# Mutating a minibinder against a sigma-70 region 2 protein

The target is an RNA polymerase sigma-70 region 2 domain-containing protein from Bacteroidota.

Target sequence: MKPHPDDQHIQALRRGDFAVLDKIYREHATAMRRWVLKNNGTSADAQDIFQEAIIVIHQKANDPAFVLTCPLGALLFSIGKNKWLNQLRKKNREAEVRSWEEARYKEEGALTSTLEAVEEEAIRQGKLDATFKQLSELCQKLLRLLVSGVSSADAAVQLGMNDANTVYRRKNACVERWRTLYQTLEF

Starting binder: MKKIDYSSPGSFEKIRKIGKKLLKKNGINLDEESFEKFIMQVIVIDPANEEEIEKLLKEFVGI

Co-folded model of the target and the binder:
């Protein structure tokens, strides 16, 4: 796979140009914070999770074989999401085991994603985001409405289309094009 | 092995219902925006059956 343009940030970290961390923080911390707050976290949780994701990226930069093949924001988000959801699962298990067993000693065998699996998810999400943006504006609006649970009839009214059958045919064309773009995208 | 139809009328509502069922089965809480991103992933990846959708869900949330 060829490098994503954002690999320049990995190269900057590798060279010791740590000013790039400020840029990464400015560009990506808000999205992480927003997501953590929506997912049972606090502002402090979001700050900690983003810092942990940055540390993982910095450690990856120390591996000279590592090449970023997706948008950096997608990778940061996938790392942070994985870490936060794992913390929530851990917290829930500890609450359930509070009677007899100390939850800290029962962490063996817990399901966790490898960093490799987290990277694969980031690539998928990055491809989905990039290819969605290549769809026509009408396709983007239609797919967002339908995925949110709006009926074909209501989508027809909202988008000024003739009827539910027109929406249905357009939806299938949009999905077919999106699948083609997704299957052929190289970063 | 259940075959999934992504092109019929009402297919998105059916896929959303499968997704909600799988969230409940696996004890996963997701905000609606994240859930919609997952449903879009399912639609594009076109998994053959519900077991493959569940595999995607676990990868999506990191379990």
């Amino acid at each position: 796979m060829k490098p994503h343009p954002d690999d320049q940030h990995i190269q900057a970290l590798r060279r010791g140009d740590f000013a790039v961390l400020d840029k990464i923080y400015r560009e990506h911390a808000t999205a992480m914070r927003r997501w953590v707050l929506k997912n049972n976290g606090t502002s402090a949780d979001a700050q900690d999770i983003f810092q942990e994701a940055i540390i993982v990226i910095h450690q990856k930069a120390n591996d000279p074989a590592f090449v970023l093949t997706c948008p950096l924001g997608a990778l940061l988000f996938s790392i942070g999401k994985n870490k936060w959801l794992n913390q929530l699962r851990k917290k829930n298990r500890e609450a359930e085991v509070r009677s007899w067993e100390e939850a800290r000693y029962k962490e063996e065998g817990a399901l966790t994603s490898t960093l490799e699996a987290v990277e694969e998810e980031a690539i998928r999400q990055g491809k989905l985001d990039a290819t969605f943006k290549q769809l026509s504006e009408l396709c983007q609006k239609l797919l967002r409405l339908l995925v949110s649970g709006v009926s074909s009839a209501d989508a027809a009214v909202q988008l000024g289309m003739n009827d539910a059958n027109t929406v249905y045919r357009r939806k299938n064309a949009c999905v077919e094009r999106w699948r083609t773009l997704y299957q052929t995208l190289e970063f | 092995m259940k075959k999934i139809d992504y092109s019929s009328p009402g297919s998105f509502e059916k896929i959303r219902k499968i997704g909600k069922k799988l969230l409940k089965k696996n004890g996963i809480n997701l905000d609606e925006e994240s859930f919609e991103k997952f449903i879009m992933q399912v639609i594009v990846i076109d998994p053959a059956n519900e077991e493959e959708i569940e595999k995607l869900l676990k990868e999506f949330v990191g379990i």

Nothing here is measured: every structure and outcome is a computed prediction.

## 1. S8L/S34A/I39H/Q41F

In the starting binder, the first parent, Ser8 grazes the target, Ser34 hydrogen-bonds to target Trp35, and Ile39 and Gln41 rest on target Val147 and Leu128, respectively. Modeling suggests that the variant loses affinity, so the parent stays.

Phe41 reaches target Glu121 and Arg124 as well, but Ala34 cannot make the Trp35 bond, and His39 puts a polar ring against Val147. Either cost may outweigh the added packing.

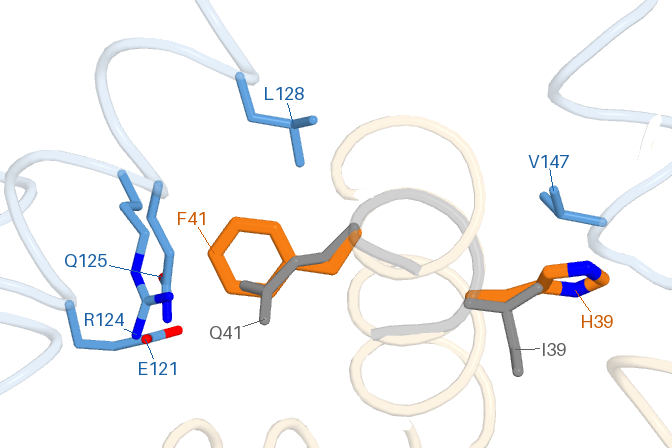
Q41F and I39H with target Glu121, Arg124, Leu128 and Val147; close-ups show old side chains in gray, new ones in orange and target residues in blue. Each close-up shows one of several predicted models, with close polar atoms joined by dashes; the description keeps to bonds found in a majority of the models.

## 2. M1S/D46G/I63V

Binder Met1 has no lasting contact, Asp46 forms a salt bridge with target Arg179, and Ile63 lies against target Arg89. The prediction flags affinity as probably unchanged, and the parent is kept.

The salt bridge and the Arg89 contact both disappear. These loop contacts seem dispensable, though new ones from binder Gln41 and Glu59 may compensate.

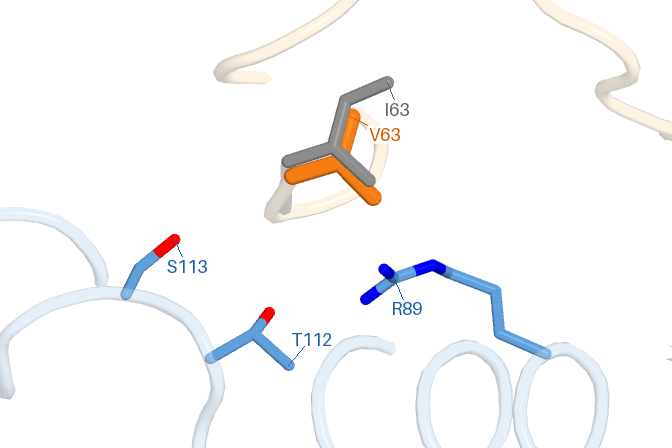
I63V with target Arg89, Thr112 and Ser113.

## 3. Y6F/S8K/V61A

Binder Tyr6 bonds to target Lys171 through its backbone, Ser8 is peripheral, and Val61 touches target Leu85. Under these mutations, predicted affinity hardly moves, and none is kept.

Phe6 preserves the backbone bond, which needs no side-chain hydroxyl. Lys8 remains peripheral and Ala61 only brushes Leu85, suggesting that these side chains matter little.

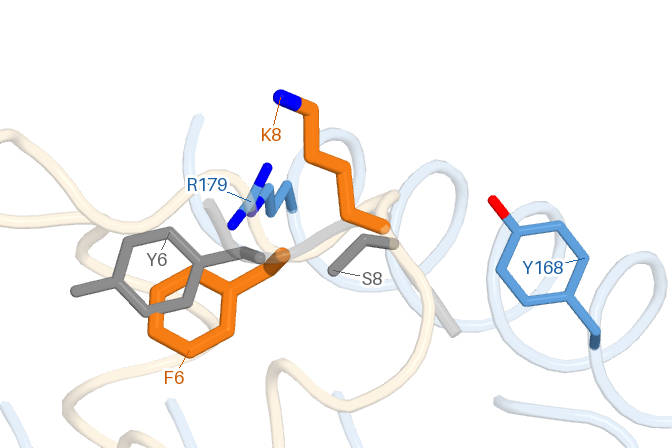
Y6F and S8K with target Tyr168 and Arg179.

## 4. F12Y/N29Q/S34F/V44W

Binder Phe12 nestles among target Leu143, Leu146, Val147, Lys171 and Val175, and Val44 among target Leu128, Trp178, Arg179 and Tyr182. Asn29 skims target Asn39, and Ser34 bonds to target Trp35. Modeling points to a large loss of affinity, and the variant is dropped.

The binder shifts, placing Tyr12 on target Cys70, Pro71 and Ala74, and Trp44 on target Ala31 and Phe77. The original hydrophobic sites may not accommodate the added hydroxyl or the bulky indole.

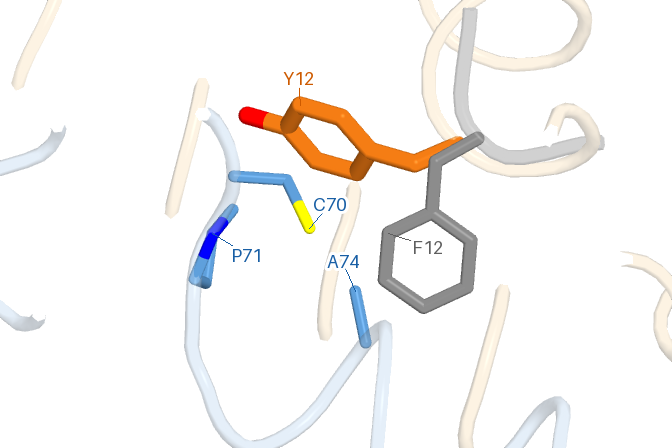
F12Y with target Cys70, Pro71 and Ala74, the old binder overlaid on the new pose.

## 5. P9F/E13I/K37Q/V61E

Binder Pro9 sits on target Tyr168 and Val61 on target Leu85, while Glu13 and Lys37 make only glancing contact. The computed result flags no real change in affinity, so the parent stands.

Phe9 extends to target Ser152 and Ala164, Gln37 hydrogen-bonds to target Gln125 and Asp129, and Glu61 pairs with target Lys81 and Arg89. Polar contacts may only repay the cost of displacing water, and binder Asp31 loses its bond to target Asn39.

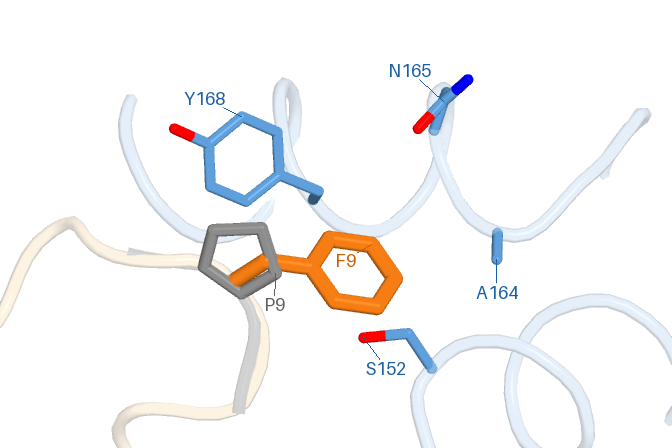
P9F with target Ser152, Ala164 and Tyr168.

## 6. Q41M/D46G/E59S

Binder Gln41 touches target Leu128, while Asp46 and Glu59 form salt bridges with target Arg179 and Arg124, respectively. Under this combination, predicted affinity rises, and the variant becomes the parent.

Met41 lies along target Arg124, Gln125 and Leu128, and Ser59 hydrogen-bonds to target Glu121 and Arg124. Binder Lys37 gains packing on Leu128 and a salt bridge to target Asp129. Flexible, nonpolar methionine plausibly suits this helix face, and serine avoids a negative charge near Glu121. D46G also appeared in neutral variant 2, making it a less likely contributor.

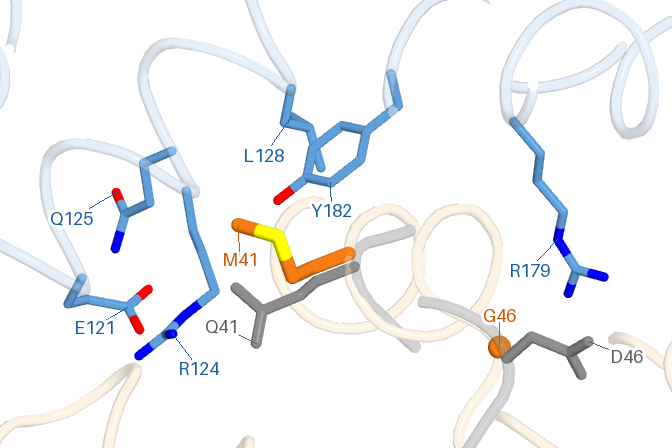
Q41M and D46G with target Arg124, Gln125, Leu128 and Arg179.

## 7. Y6E/D31Y/I43V/V44T

Binder Tyr6 makes its backbone bond to target Lys171, Asp31 bonds to target Asn39, Ile43 covers target Val175, and Val44 sits by target Leu128, Trp178 and Tyr182. The model suggests weaker binding, and the mutations are discarded.

Glu6 gains a salt bridge to target Arg179, but Tyr31 gives up the Asn39 bonds. Val43 and Thr44 keep similar neighbors, so the smaller side chain at 43 or the hydroxyl in hydrophobic surroundings at 44 may be the cost.

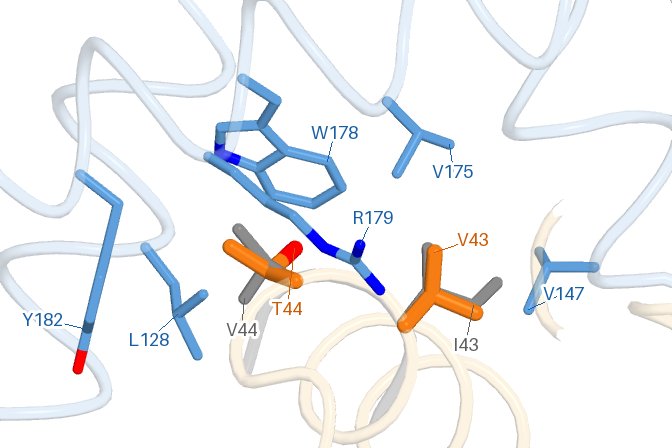
V44T and I43V with target Leu128, Val175, Trp178 and Tyr182.

## 8. F12L/V44A/S59D

Binder Phe12 and Val44 occupy their hydrophobic sites, and Ser59 links target Glu121 and Arg124. The predicted flag is little or no effect on affinity, leaving the parent in place.

Leu12 retains only target Leu146 and Lys171, Ala44 only target Trp178, and Asp59 loses the hydrogen bonds. Smaller nonpolar residues appear tolerable at 12 and 44, perhaps helped by extra packing from binder Met40 and Ile45.

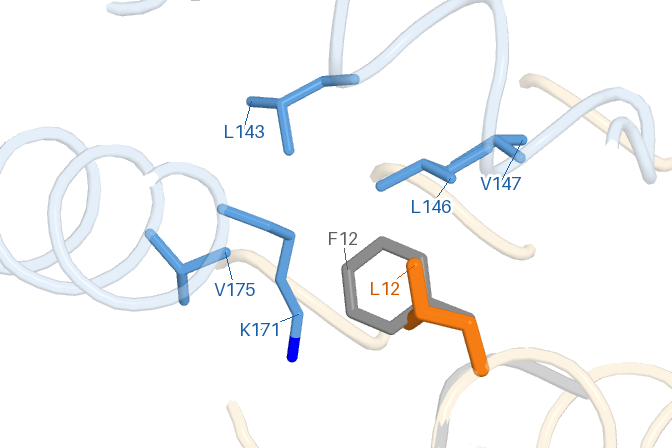
F12L with target Leu143, Leu146, Val147, Lys171 and Val175.

## 9. Y6F/E13N/N29D/I63V

Binder Tyr6 bonds through its backbone to target Lys171, Glu13 and Asn29 graze target Ser151 and Asn39, respectively, and Ile63 touches target Arg89. With these mutations, computed affinity moves upward, and this variant takes over as the parent.

Phe6 adds packing on target Arg179, while Asn13, Asp29 and Val63 touch the target only lightly. Y6F and I63V each appeared in a neutral variant earlier, so the contacts leave the gain largely unexplained.

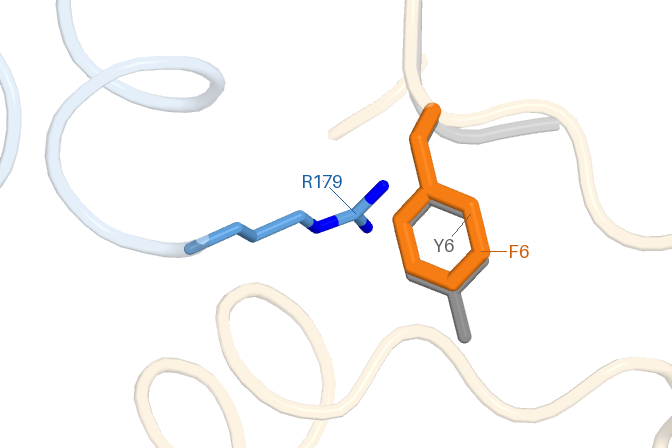
Y6F with target Arg179.

## 10. F12H/E33Q/I43N/F60Y

Binder Phe12 fills its hydrophobic site, Glu33 pairs with target Lys38, Ile43 rests on target Val175 and Trp178, and Phe60 on target Gln125. Modeling suggests a steep fall in affinity, and the parent is retained.

His12 turns to hydrogen bonds with target Val150 and Tyr168, leaving Leu143, Val147 and Val175. Asn43 trades its packing for a bond to target Lys171, and Gln33 reduces the salt bridge to a hydrogen bond. Polar bonds probably substitute poorly for covering this nonpolar surface.

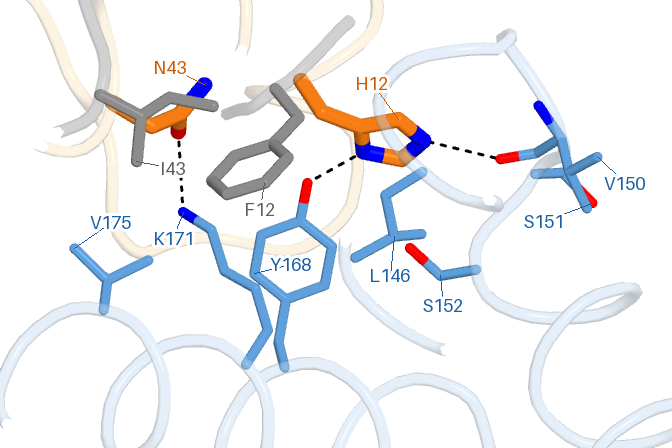
F12H and I43N with target Leu146, Val150, Tyr168, Lys171 and Val175.

## 11. S7N/R16Q/I43V/S59A

Binder Ser7 bonds through its backbone to target Lys171 and Asn172. Arg16 bonds to the backbone of target Val147 and lies over Ser148 and Gly149. Ile43 covers target Val175 and Trp178, and Ser59 bonds to target Glu121 and Arg124. The model flags a possible affinity loss, so nothing carries forward.

Gln16 still bonds to the target backbone but no longer covers Ser148 and Gly149, Asn7 loses the Lys171 bond, and Val43 keeps its contacts. Ala59 loses its bonds, but so did Asp59 in neutral variant 8, which points toward the other mutations.

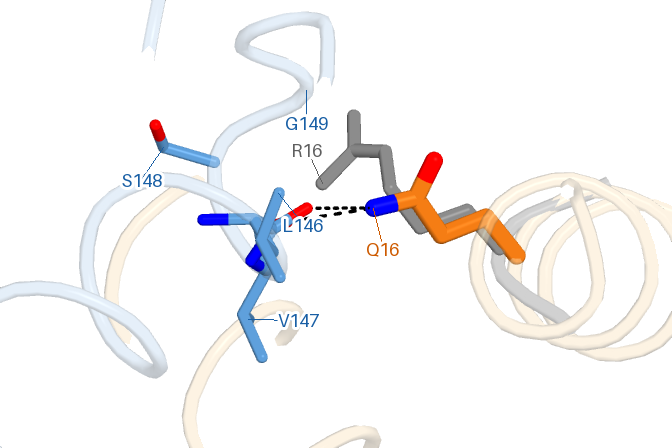
R16Q with target Leu146, Val147, Ser148 and Gly149.

## 12. R16Y/F60V/V61M

Binder Arg16 caps the target helix at Val147, Phe60 leans on target Gln125, and Val61 skims target Leu85. Under these mutations, predicted affinity drops sharply, and the variant is set aside.

Tyr16 loses the backbone bond and most contact, while Val60 touches target Glu121 instead of Gln125. Met61 gains packing on Leu85. Arginine's reach may be hard to replace, and shrinking Phe60 could also loosen the binder's own core.

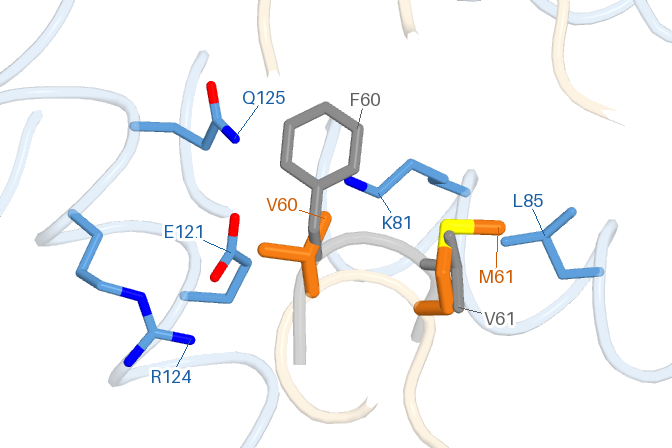
F60V and V61M with target Leu85, Glu121 and Gln125.

## 13. N13E/M41Q/N49D/E52D

Binder Asn13 brushes target Leu146 and Gly149, Met41 lies along target Arg124, Gln125 and Leu128, and Asn49 and Glu52 make no lasting contact. Modeling suggests reduced affinity, and the parent stays.

Gln41 bonds to target Glu121 but keeps packing only on Leu128, and Glu13 loses touch with the target. Both are reversions, supporting a role for Met41, Asn13 or both, without separating them.

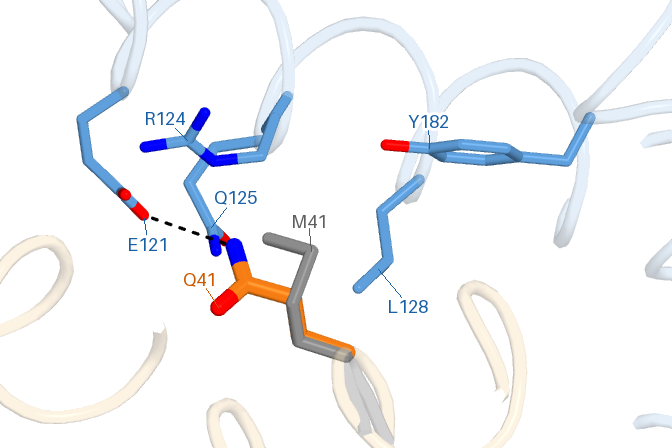
M41Q with target Glu121, Arg124, Gln125 and Leu128.

## 14. N13R/G27N/D29G/S34T

Binder Asn13 and Asp29 sit at the interface's edges, Gly27 has no steady contact, and Ser34 bonds to target Trp35. The prediction flags weaker binding, and the mutations are not kept.

Thr34 preserves the bond and Arg13 remains peripheral, so the contacts offer little explanation. Removing one loop glycine and adding another might alter the binder's preferred shape.

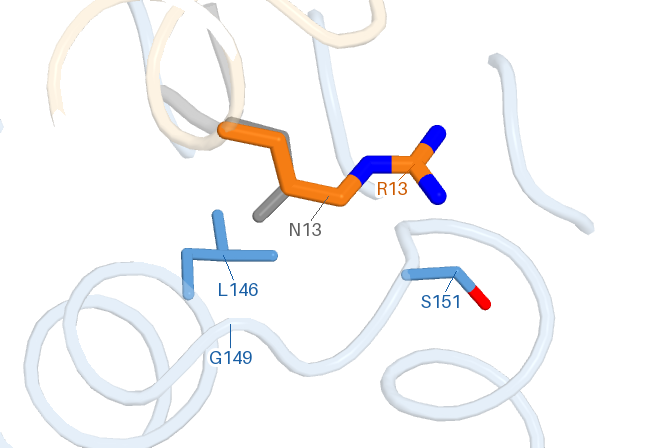
N13R with target Leu146, Gly149 and Ser151.

## 15. N13R/R16Y/E36R

Binder Asn13, Arg16 and Glu36 all lie near the target's Leu146 to Gly149 stretch, with Arg16 bonded to its backbone. Under this set, computed affinity moves downward, and the parent is unchanged.

Arg36 packs on target Val147 and Ser148 as glutamate did, while Arg13 makes no steady contact. Tyr16 again loses the backbone bond, a plausible cost shared with variant 12.

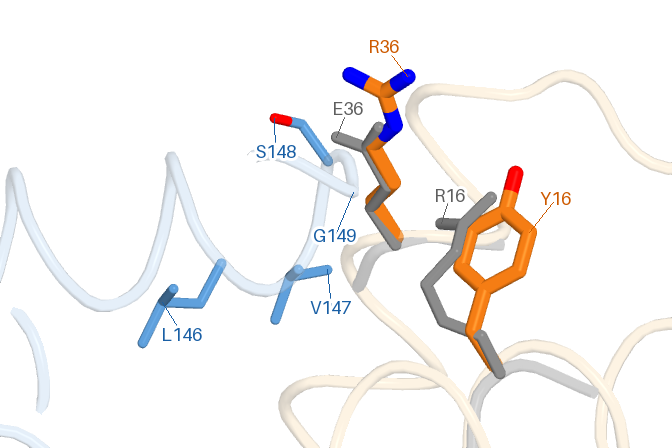
R16Y and E36R with target Val147, Ser148 and Gly149.

## 16. F12Y/D31N/E33K/M40I

Binder Phe12 sits in its hydrophobic site, Asp31 and Glu33 engage target Asn39 and Lys38, respectively, and Met40 spans target Phe132, Arg144, Val147 and Trp178. Modeling suggests a large affinity loss, and the variant is dropped.

The pose shifts: Tyr12 only grazes target Lys171, Ile40 keeps only Trp178, and Lys33 moves to target Ser148 and Gly149. Both F12Y variants are displaced, which implicates the hydroxyl, though the charge reversal at 33 and branching at 40 could contribute.

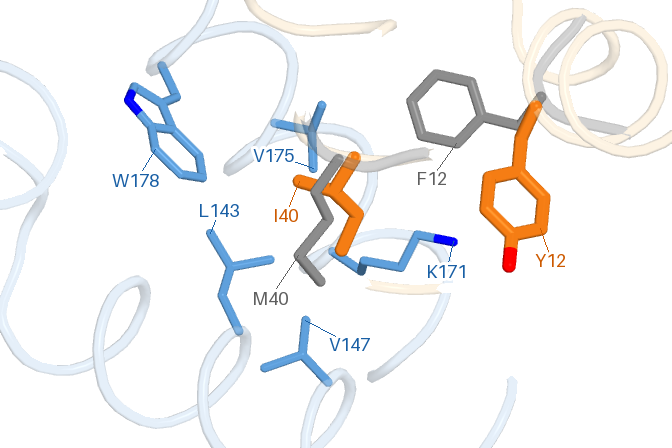
M40I and F12Y with target Val147, Lys171 and Trp178, the old binder overlaid on the new pose.

## What the target favors

The best design is variant 9, combining Q41M/D46G/E59S with Y6F/E13N/N29D/I63V. It has a confidently modeled interface and is predicted to bind better than the starting binder.

Final binder: MKKIDFSSPGSFNKIRKIGKKLLKKNGIDLDEESFEKFIMMVIVIGPANEEEIEKLLKSFVGV

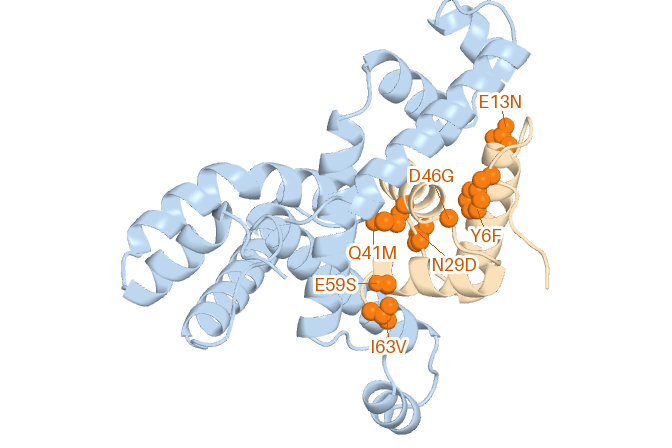
The final complex, with the target in pale blue, the binder in pale orange and side chains that differ from the start as orange spheres.

The predictions favor nonpolar coverage of the target surface formed by Leu128, Phe132, Leu143, Leu146, Val147, Val175, Trp178 and Tyr182. Binder Phe12, Ile39, Met40, Ile43 and Val44 supply it, with Met41 extending toward target Arg124 and Gln125. Leucine at 12 and alanine at 44 appear tolerable. Variants with tyrosine or histidine at 12, threonine or tryptophan at 44, or any tested replacement at 39, 40, 43 or 60 are all predicted to bind less well, although other mutations always accompany these.

Around that patch, the predictions favor keeping binder Arg16 against the backbone of target Val147, Asp31 and Glu33 facing target Asn39 and Lys38, and Ser34 by target Trp35. Binder Phe6 and Ser7 hold target Lys171 and Asn172 through backbone bonds, while Ser59 and Phe60 meet the target helix spanning Glu121 to Gln125. Extra salt bridges at the rim bring no evident predicted benefit, and the main thing to avoid is trading hydrophobic packing for polar contacts.